# Fitting a nanobody to a Brix domain

The surface this nanobody covers is a stretch of loop and its neighbouring helices, where exposed hydrophobic side chains lie among charged ones. It belongs to a Brix domain-containing protein from a Candidatus Hydrothermarchaeota archaeon. Every structure and binding effect described here is computed, not measured.

Target sequence: MIVTTSRKPSQRTRSFCKRFARYIGAEYITRGKLSMKEILDMNSRIIYVTEFKGNPGRITIFDKGKEVLKINIKGVSLEYDKRKGYNRNRR

Starting nanobody: QVQLQESGGGLVQPGGSLRLSCAASGSTLSENTVGWYRQAPGKQREPVAISSSGGKPYYAEPVKGRFTISRDNAQNKVYLQMNSLKPEDTAVYYCWLTDDDDDDTSWGQGTQVTVSS

Modelled complex:
Amino acid sequence: MIVTTSRKPSQRTRSFCKRFARYIGAEYITRGKLSMKEILDMNSRIIYVTEFKGNPGRITIFDKGKEVLKINIKGVSLEYDKRKGYNRNRR
Amino acid sequence: QVQLQESGGGLVQPGGSLRLSCAASGSTLSENTVGWYRQAPGKQREPVAISSSGGKPYYAEPVKGRFTISRDNAQNKVYLQMNSLKPEDTAVYYCWLTDDDDDDTSWGQGTQVTVSS
Repeated sequence: MIVTTSRKPSQRTRSFCKRFARYIGAEYITRGKLSMKEILDMNSRIIYVTEFKGNPGRITIFDKGKEVLKINIKGVSLEYDKRKGYNRNRR
Repeated sequence: QVQLQESGGGLVQPGGSLRLSCAASGSTLSENTVGWYRQAPGKQREPVAISSSGGKPYYAEPVKGRFTISRDNAQNKVYLQMNSLKPEDTAVYYCWLTDDDDDDTSWGQGTQVTVSS
């Protein structure tokens, strides 16, 4: 199982992906100039992390070249916090 | 500046074997991701093999079980052992190195592999 990123990820995103890969027993592969097609051809299961404003924002899981799951990392607590008028914590 | 030089290509009959070498200078292999891709005339390049910075290999489906990527970190070289070669393996083979800290990628000028009866 491979964890990789969008191209030219921030250091925060690289650090997150390296830690996440270690935690789940997967391997982090540096994206470099590899295309998504090329990465999808290298392993049956790919965990693809994309950014939002320089942070990890979305995790997309591919199995056998097909997207099977998409997870947004932003928590629902942002909307709850806005309702109270104070925005302190992010997940 | 990182420089990569491939060698070991040539003409071989179907079922034969070749071992490609890639010598790196200007950076160390032990801290970086390295790999091989190939490109036949008129076709898009395709990945062949990746070795993670931790040394774990990954292979494209057409070459699994036939090709083996390996490293010699002491000599700063990466290898591709190619067995059971087929005509569809005919291509220019390029090694590449990506710096795991800034994603900067370097590649060599390539070595021709021709598999023909």

Numbering runs sequentially along each chain, without an antibody scheme. Each variant is made from, and compared with, the best design so far, called the reference.

## T33R

Q: Is predicted binding increased, decreased or unchanged by T33R?

A: Greatly decreased. Binder Thr33, in CDR1, only grazes target Thr30. With arginine, the nanobody cannot be placed reliably, perhaps because a long side chain lacks room beside the target loop.

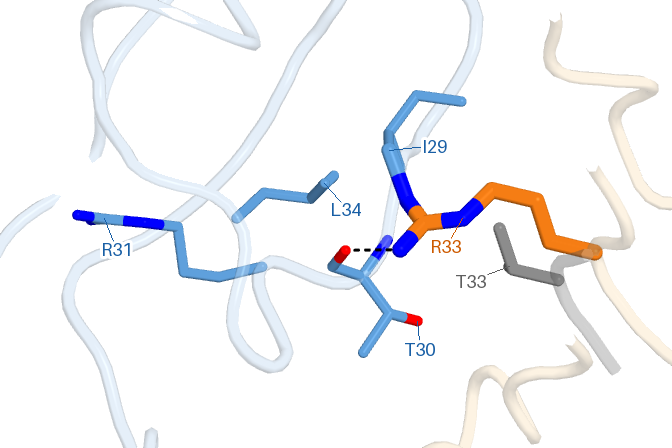
T33R is shown near target Ile29, Thr30, Arg31 and Leu34, with the old side chain gray, the new one orange and target residues blue. Throughout, dashed lines are the polar contacts of just the one model drawn; the text goes by what most predictions agree on, which may be fewer bonds.

## I50W, K56R and D103S

Q: How does the variant with I50W, K56R and D103S bind compared with the reference?

A: It is predicted to bind far more weakly. In the reference, CDR2 residue Ile50 rests on target Ile29 and Met42, and binder Lys56 on target Glu27. CDR3 residue Asp103 lies against target Pro9 and Thr30 and forms a salt bridge with Arg14. The variant has no dependable binding geometry, and no single edit can be blamed.

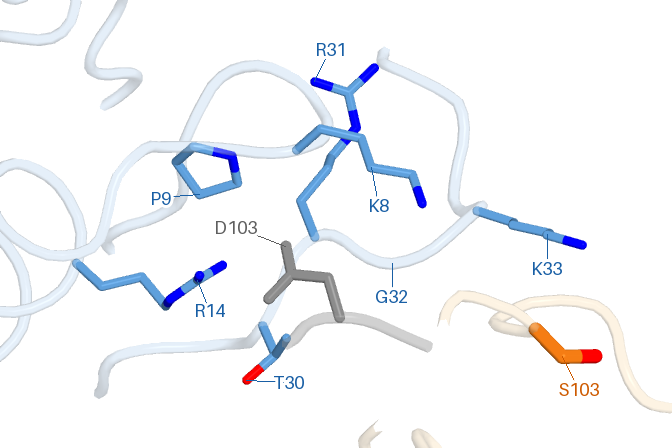
D103S is shown near target Pro9, Arg14 and Thr30, with the variant laid onto the reference's pose.

## Y58G

Q: Does Y58G improve complementarity at the interface?

A: No, predicted binding worsens. Binder Tyr58, in CDR2, covers target Ile2, Glu27, Ile29 and Asn43. Glycine leaves the nanobody's placement uncertain, probably because the ring supplies useful packing.

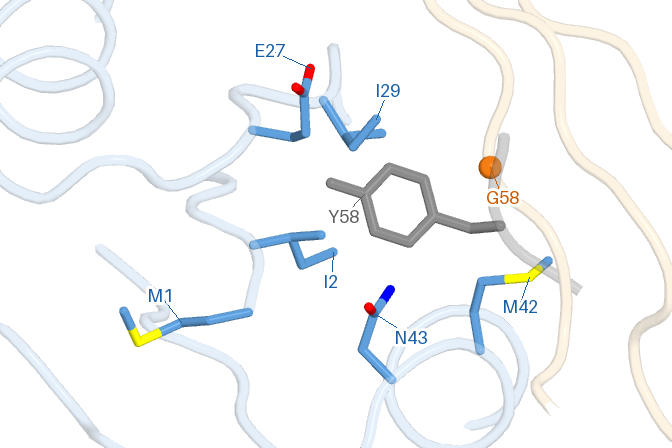
Y58G is shown with target Ile2, Glu27, Ile29 and Asn43.

## K56P

Q: How does K56P affect the thermodynamic favourability of binding?

A: It is expected to fall sharply. Binder Lys56 leans on target Glu27, whereas the proline variant yields no trustworthy complex. Proline restricts the backbone and lacks an amide hydrogen, so it may distort CDR2.

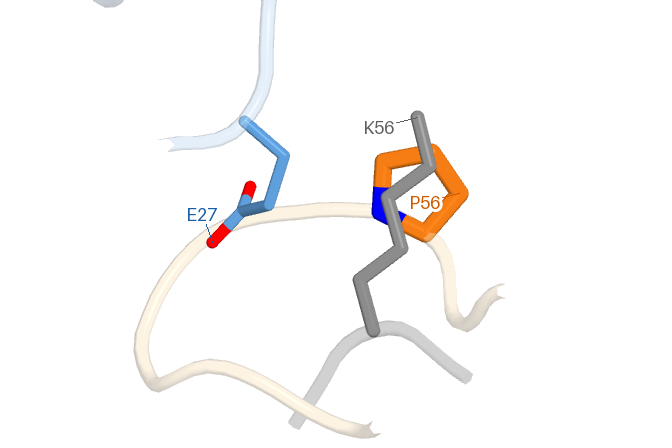
K56P is shown beside target Glu27.

## Y58F

Q: Classify the predicted effect of Y58F on binding as increased, decreased or unchanged.

A: Increased, so this variant becomes the reference. Binder Phe58 keeps the packing against target Ile2, Glu27 and Ile29, and meets Met1 and Ser44 in place of Asn43. Elsewhere, binder Asp103 leaves target Pro9. A ring without the hydroxyl seems to suit this partly hydrophobic patch better.

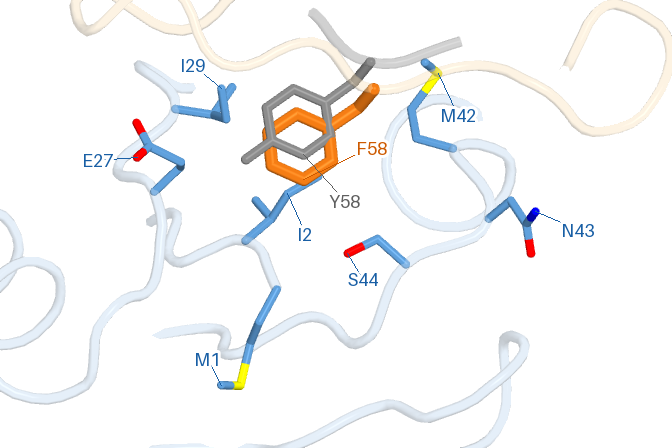
Y58F is shown among target Met1, Ile2, Glu27, Ile29, Asn43 and Ser44.

## T33M

Q: Describe how the T33M variant binds relative to the reference.

A: Its modelled binding is much weaker. In the current reference, binder Thr33 hydrogen-bonds to target Thr30, and methionine trades that bond for packing against target Ile29 and Thr30. Binder Ile50 also loses target Ile29, while binder Glu61 and Thr105 lose hydrogen bonds to target Asn43 and the Lys33 backbone, respectively. The longer side chain may push the surrounding interface out of position.

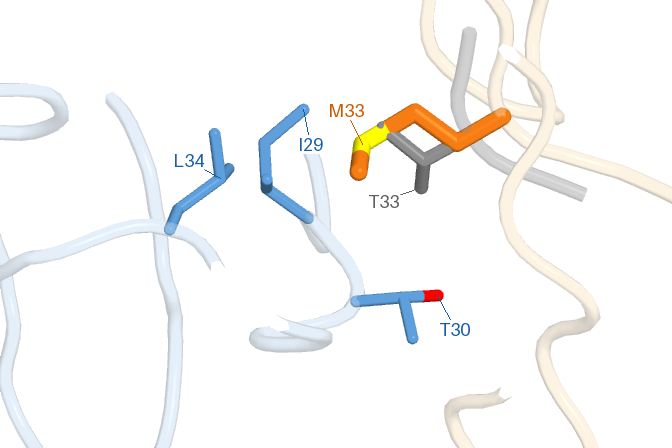
T33M is shown against target Ile29, Thr30 and Leu34.

## D102T

Q: Does D102T give a better fit to the target?

A: Yes, predicted binding improves, and D102T joins Y58F in the reference. Binder Asp102, in CDR3, has no lasting target contact, and threonine only brushes target Arg14. Binder Phe58 gains packing against target Asn43, while binder Glu61 loses its hydrogen bond to that residue. These small shifts do not clearly explain the gain.

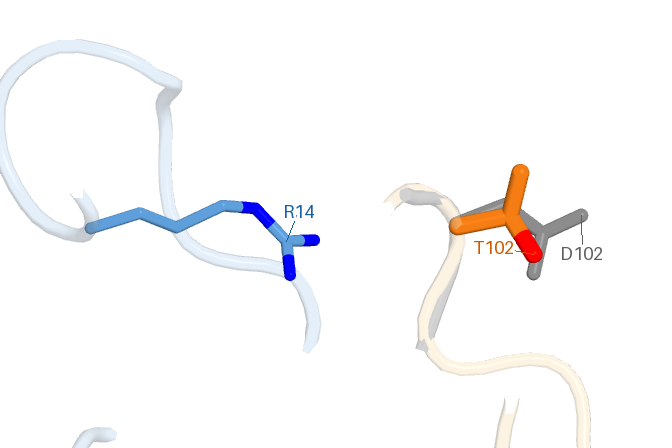
D102T is shown near target Arg14.

## K56L

Q: What does K56L do to the favourability of binding?

A: The computed favourability goes down. Leucine sits against target Glu27 as lysine does. However, the backbone hydrogen bond between binder Asp100 and target Arg14 disappears, as does the bond from binder Asp103 to the target Lys8 backbone. The local contacts do not show why this CDR2 edit disturbs CDR3.

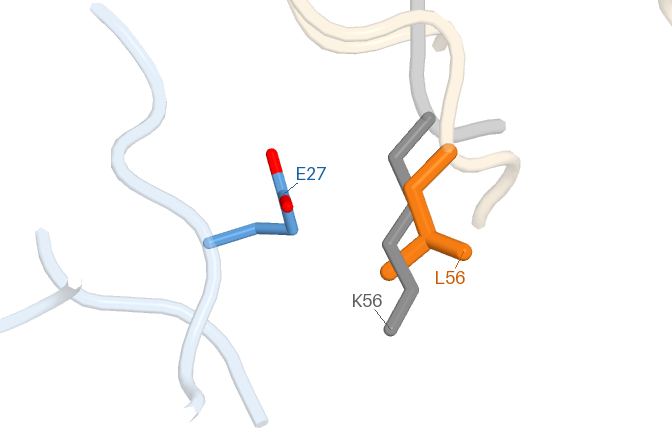
K56L is shown next to target Glu27.

## W96K

Q: Does W96K increase binding, decrease it or leave it unchanged?

A: It greatly decreases predicted binding. Binder Trp96, at the base of CDR3, presses against target Leu34, and the lysine variant has no convincing placement. A flexible, charged side chain is probably a poor substitute for a broad ring against leucine.

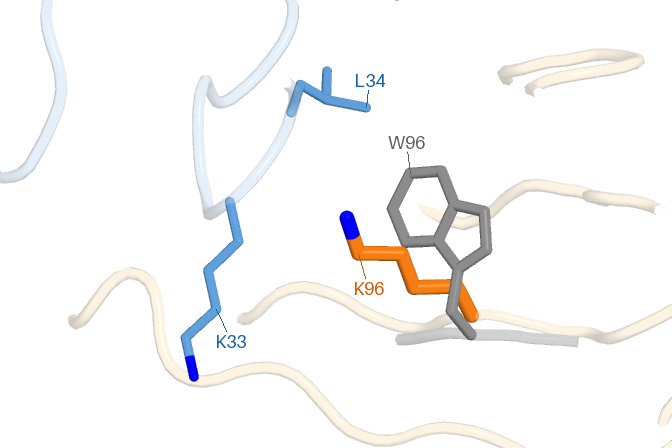
W96K is shown with target Lys33 and Leu34.

## T33F

Q: How tightly does the T33F variant bind compared with the reference?

A: Far less tightly, by prediction. Phenylalanine cannot make the side-chain hydrogen bond that binder Thr33 offers target Thr30, and no reliable complex emerges. Together with arginine and methionine, it suggests that this position rejects bulk, whether charged or nonpolar.

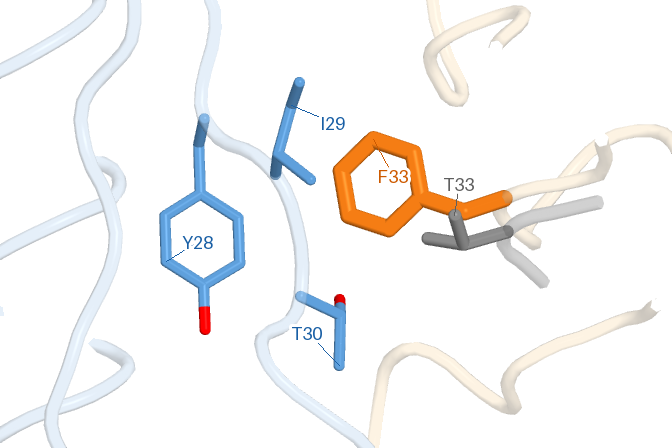
T33F is shown near target Tyr28, Ile29 and Thr30.

## D103S

Q: Does D103S on its own improve complementarity?

A: No, predicted binding is about the same, and the reference stays. Binder Asp103 forms a salt bridge with target Arg14, bonds to the Lys8 backbone and touches Gly32, whereas serine simply rests against Lys8. Binder Asp101 also loses its backbone hydrogen bond with target Arg14.

Other contacts may compensate, as binder Asp100 gains salt bridges to target Arg14 and Lys18, and binder Thr33 bonds to the target Thr30 backbone. This casts suspicion on I50W or K56R in the earlier combination, although the reference has since changed.

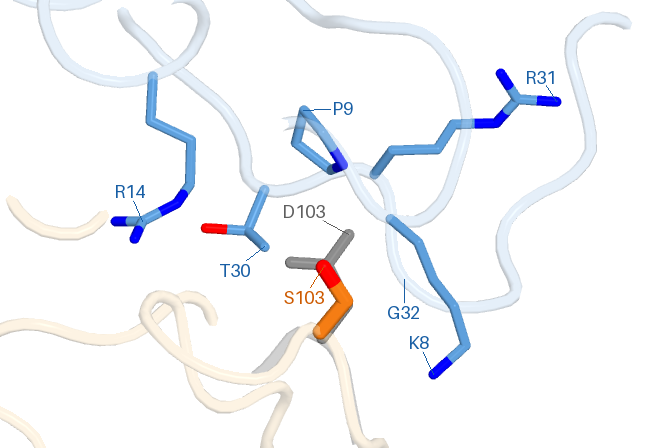
D103S is shown among target Lys8, Arg14 and Gly32.

## K56V

Q: How is the thermodynamic favourability of binding affected by K56V?

A: It is essentially unaffected in the model, and the edit is not kept. Valine still touches target Glu27, though binder Asp103 loses its bond to the target Lys8 backbone. A positive charge thus seems unnecessary at binder position 56. Their shared Glu27 contact does not explain why valine fares better than leucine.

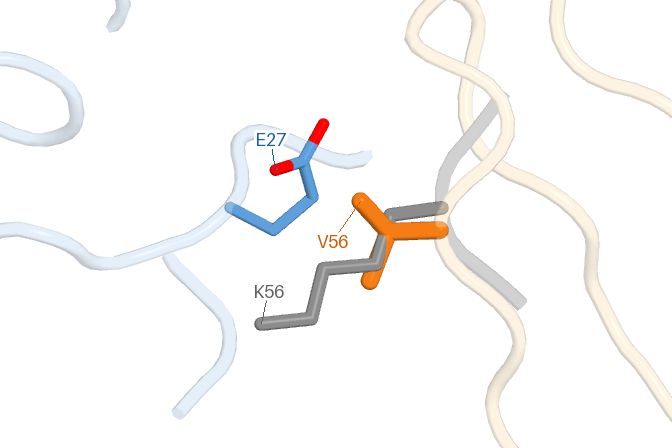
K56V is shown alongside target Glu27.

## T105I

Q: Classify predicted binding after T105I as increased, decreased or unchanged.

A: Greatly decreased. Both side chains at this CDR3 position lie against target Lys33. The variant even adds contacts: binder Thr33 meets target Ile29, binder Tyr37 hydrogen-bonds to target Glu38, and binder Asp101 pairs with target Lys18. The contacts leave the loss unexplained, though threonine's hydroxyl or smaller size may matter.

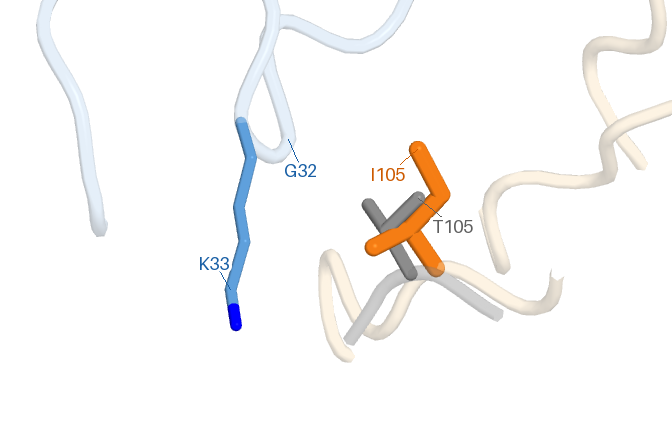
T105I is shown beside target Gly32 and Lys33.

## T33D, G54S and D100T

Q: Describe how the variant with T33D, G54S and D100T binds compared with the reference.

A: It is predicted to bind more tightly, and all three edits are carried forward. Binder Asp33 keeps the hydrogen bond to target Thr30 and also bonds to its backbone. In CDR2, Ser54 hydrogen-bonds to target Glu27, which glycine hardly reaches. Binder Thr100 retains the bond to target Thr30, while its backbone hydrogen bond moves from target Arg14 to Lys18.

Binder Asp101 gains a salt bridge with target Lys18, and binder Asp103 gains packing against target Thr30 but loses its bond to the Lys8 backbone. Short polar side chains seem to suit this surface, but the credit cannot be divided among the edits.

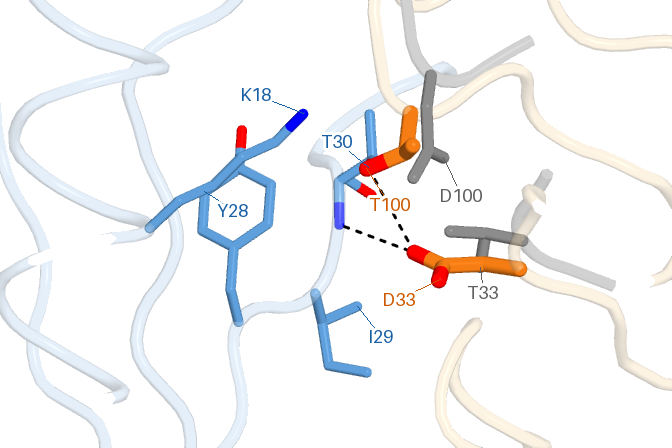
D100T and T33D are shown with target Lys18, Tyr28, Ile29 and Thr30.

## Y59K

Q: Does Y59K make the interface more complementary?

A: No, modelled binding worsens. Binder Tyr59, in CDR2, skims target Asp41 and Met42, and lysine is just as marginal against target Met42 and Asn43. Such faint contacts explain little, though tyrosine may help support the binder's own structure.

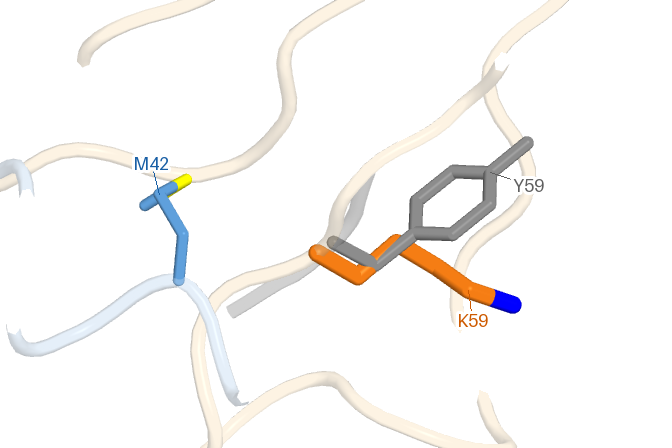
Y59K is shown near target Met42.

## F58W

Q: How does the favourability of binding respond to F58W?

A: It is predicted to drop steeply. Binder Phe58 fits against target Ile2, Glu27, Ile29 and Asn43, but with tryptophan the nanobody's position becomes uncertain. Given the glycine and tyrosine results, this patch appears to prefer a nonpolar ring of moderate size.

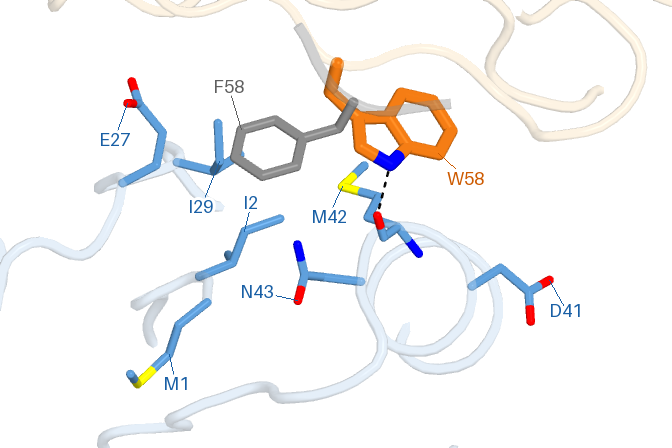
F58W is shown among target Ile2, Glu27, Ile29 and Asn43.

## Y59L, T100I and D103G

Q: Is binding increased, decreased or unchanged by Y59L, T100I and D103G together?

A: Predicted binding is greatly decreased. Binder Leu59 stays peripheral, near target Met42 and Asn43. Binder Ile100 loses threonine's hydrogen bonds with target Lys18 and Thr30. Binder Gly103 gives up the salt bridge to target Arg14 and the bond to the Gly32 backbone, and only grazes the loop. Binder Ile50 also leaves target Ile29. The loss of polar contacts in CDR3 is a plausible cause, but none of these edits is tested alone.

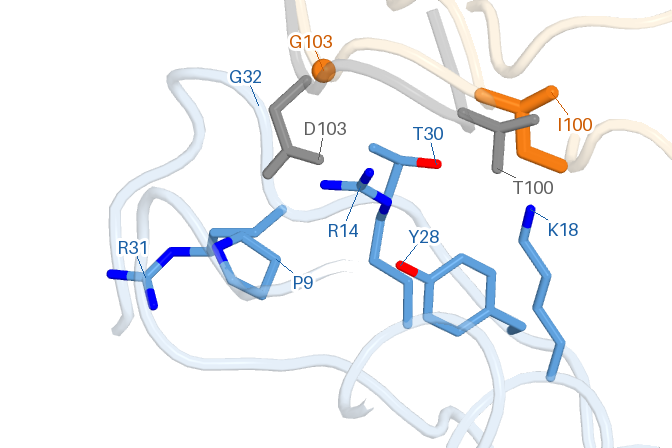
D103G and T100I are shown with target Arg14, Lys18, Thr30 and Gly32.

## What this target wants from a binder

The best design carries T33D, G54S, Y58F, D100T and D102T. It is predicted to bind far better than the starting nanobody, with a confidently modelled interface.

Final sequence: QVQLQESGGGLVQPGGSLRLSCAASGSTLSENDVGWYRQAPGKQREPVAISSSSGKPFYAEPVKGRFTISRDNAQNKVYLQMNSLKPEDTAVYYCWLTDTDTDDTSWGQGTQVTVSS

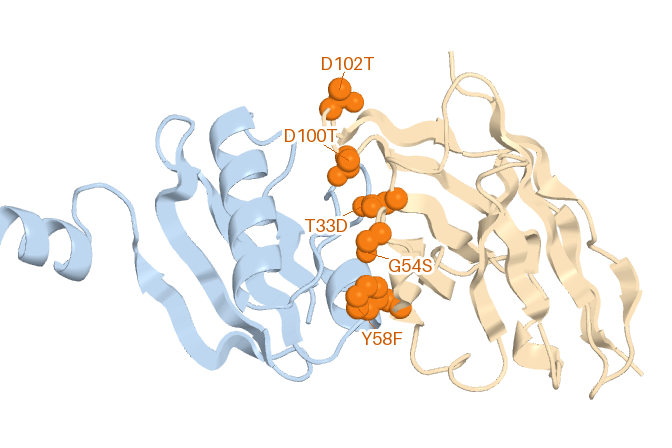
The whole final complex is shown with the target pale blue, the binder pale orange and the side chains that differ from the start as orange spheres.

The predictions favour hydrophobic packing from binder Phe58 onto target Ile2 and Ile29, binder Ile50 onto target Ile29 and Met42, and binder Trp96 onto target Leu34. The binder's framework contributes too, with its Pro47 against target Glu38 and Met42 and its Arg45 paired with target Glu38.

Around this packing, they favour short polar side chains: binder Asp33 and Thr100 at target Thr30, binder Ser52 and Ser54 at target Glu27, and binder Thr105 at target Lys33. Binder Asp101 and Asp103 match the positive charges of target Lys18 and Arg14, although serine is tolerated at 103 in a variant that still has Asp100. Binder position 102 does better with threonine than aspartate, and position 56 accepts lysine or valine.

In the binder, the predictions argue against bulk at 33, proline or leucine at 56, glycine or tryptophan at 58, lysine at 59 or 96, and isoleucine at 105.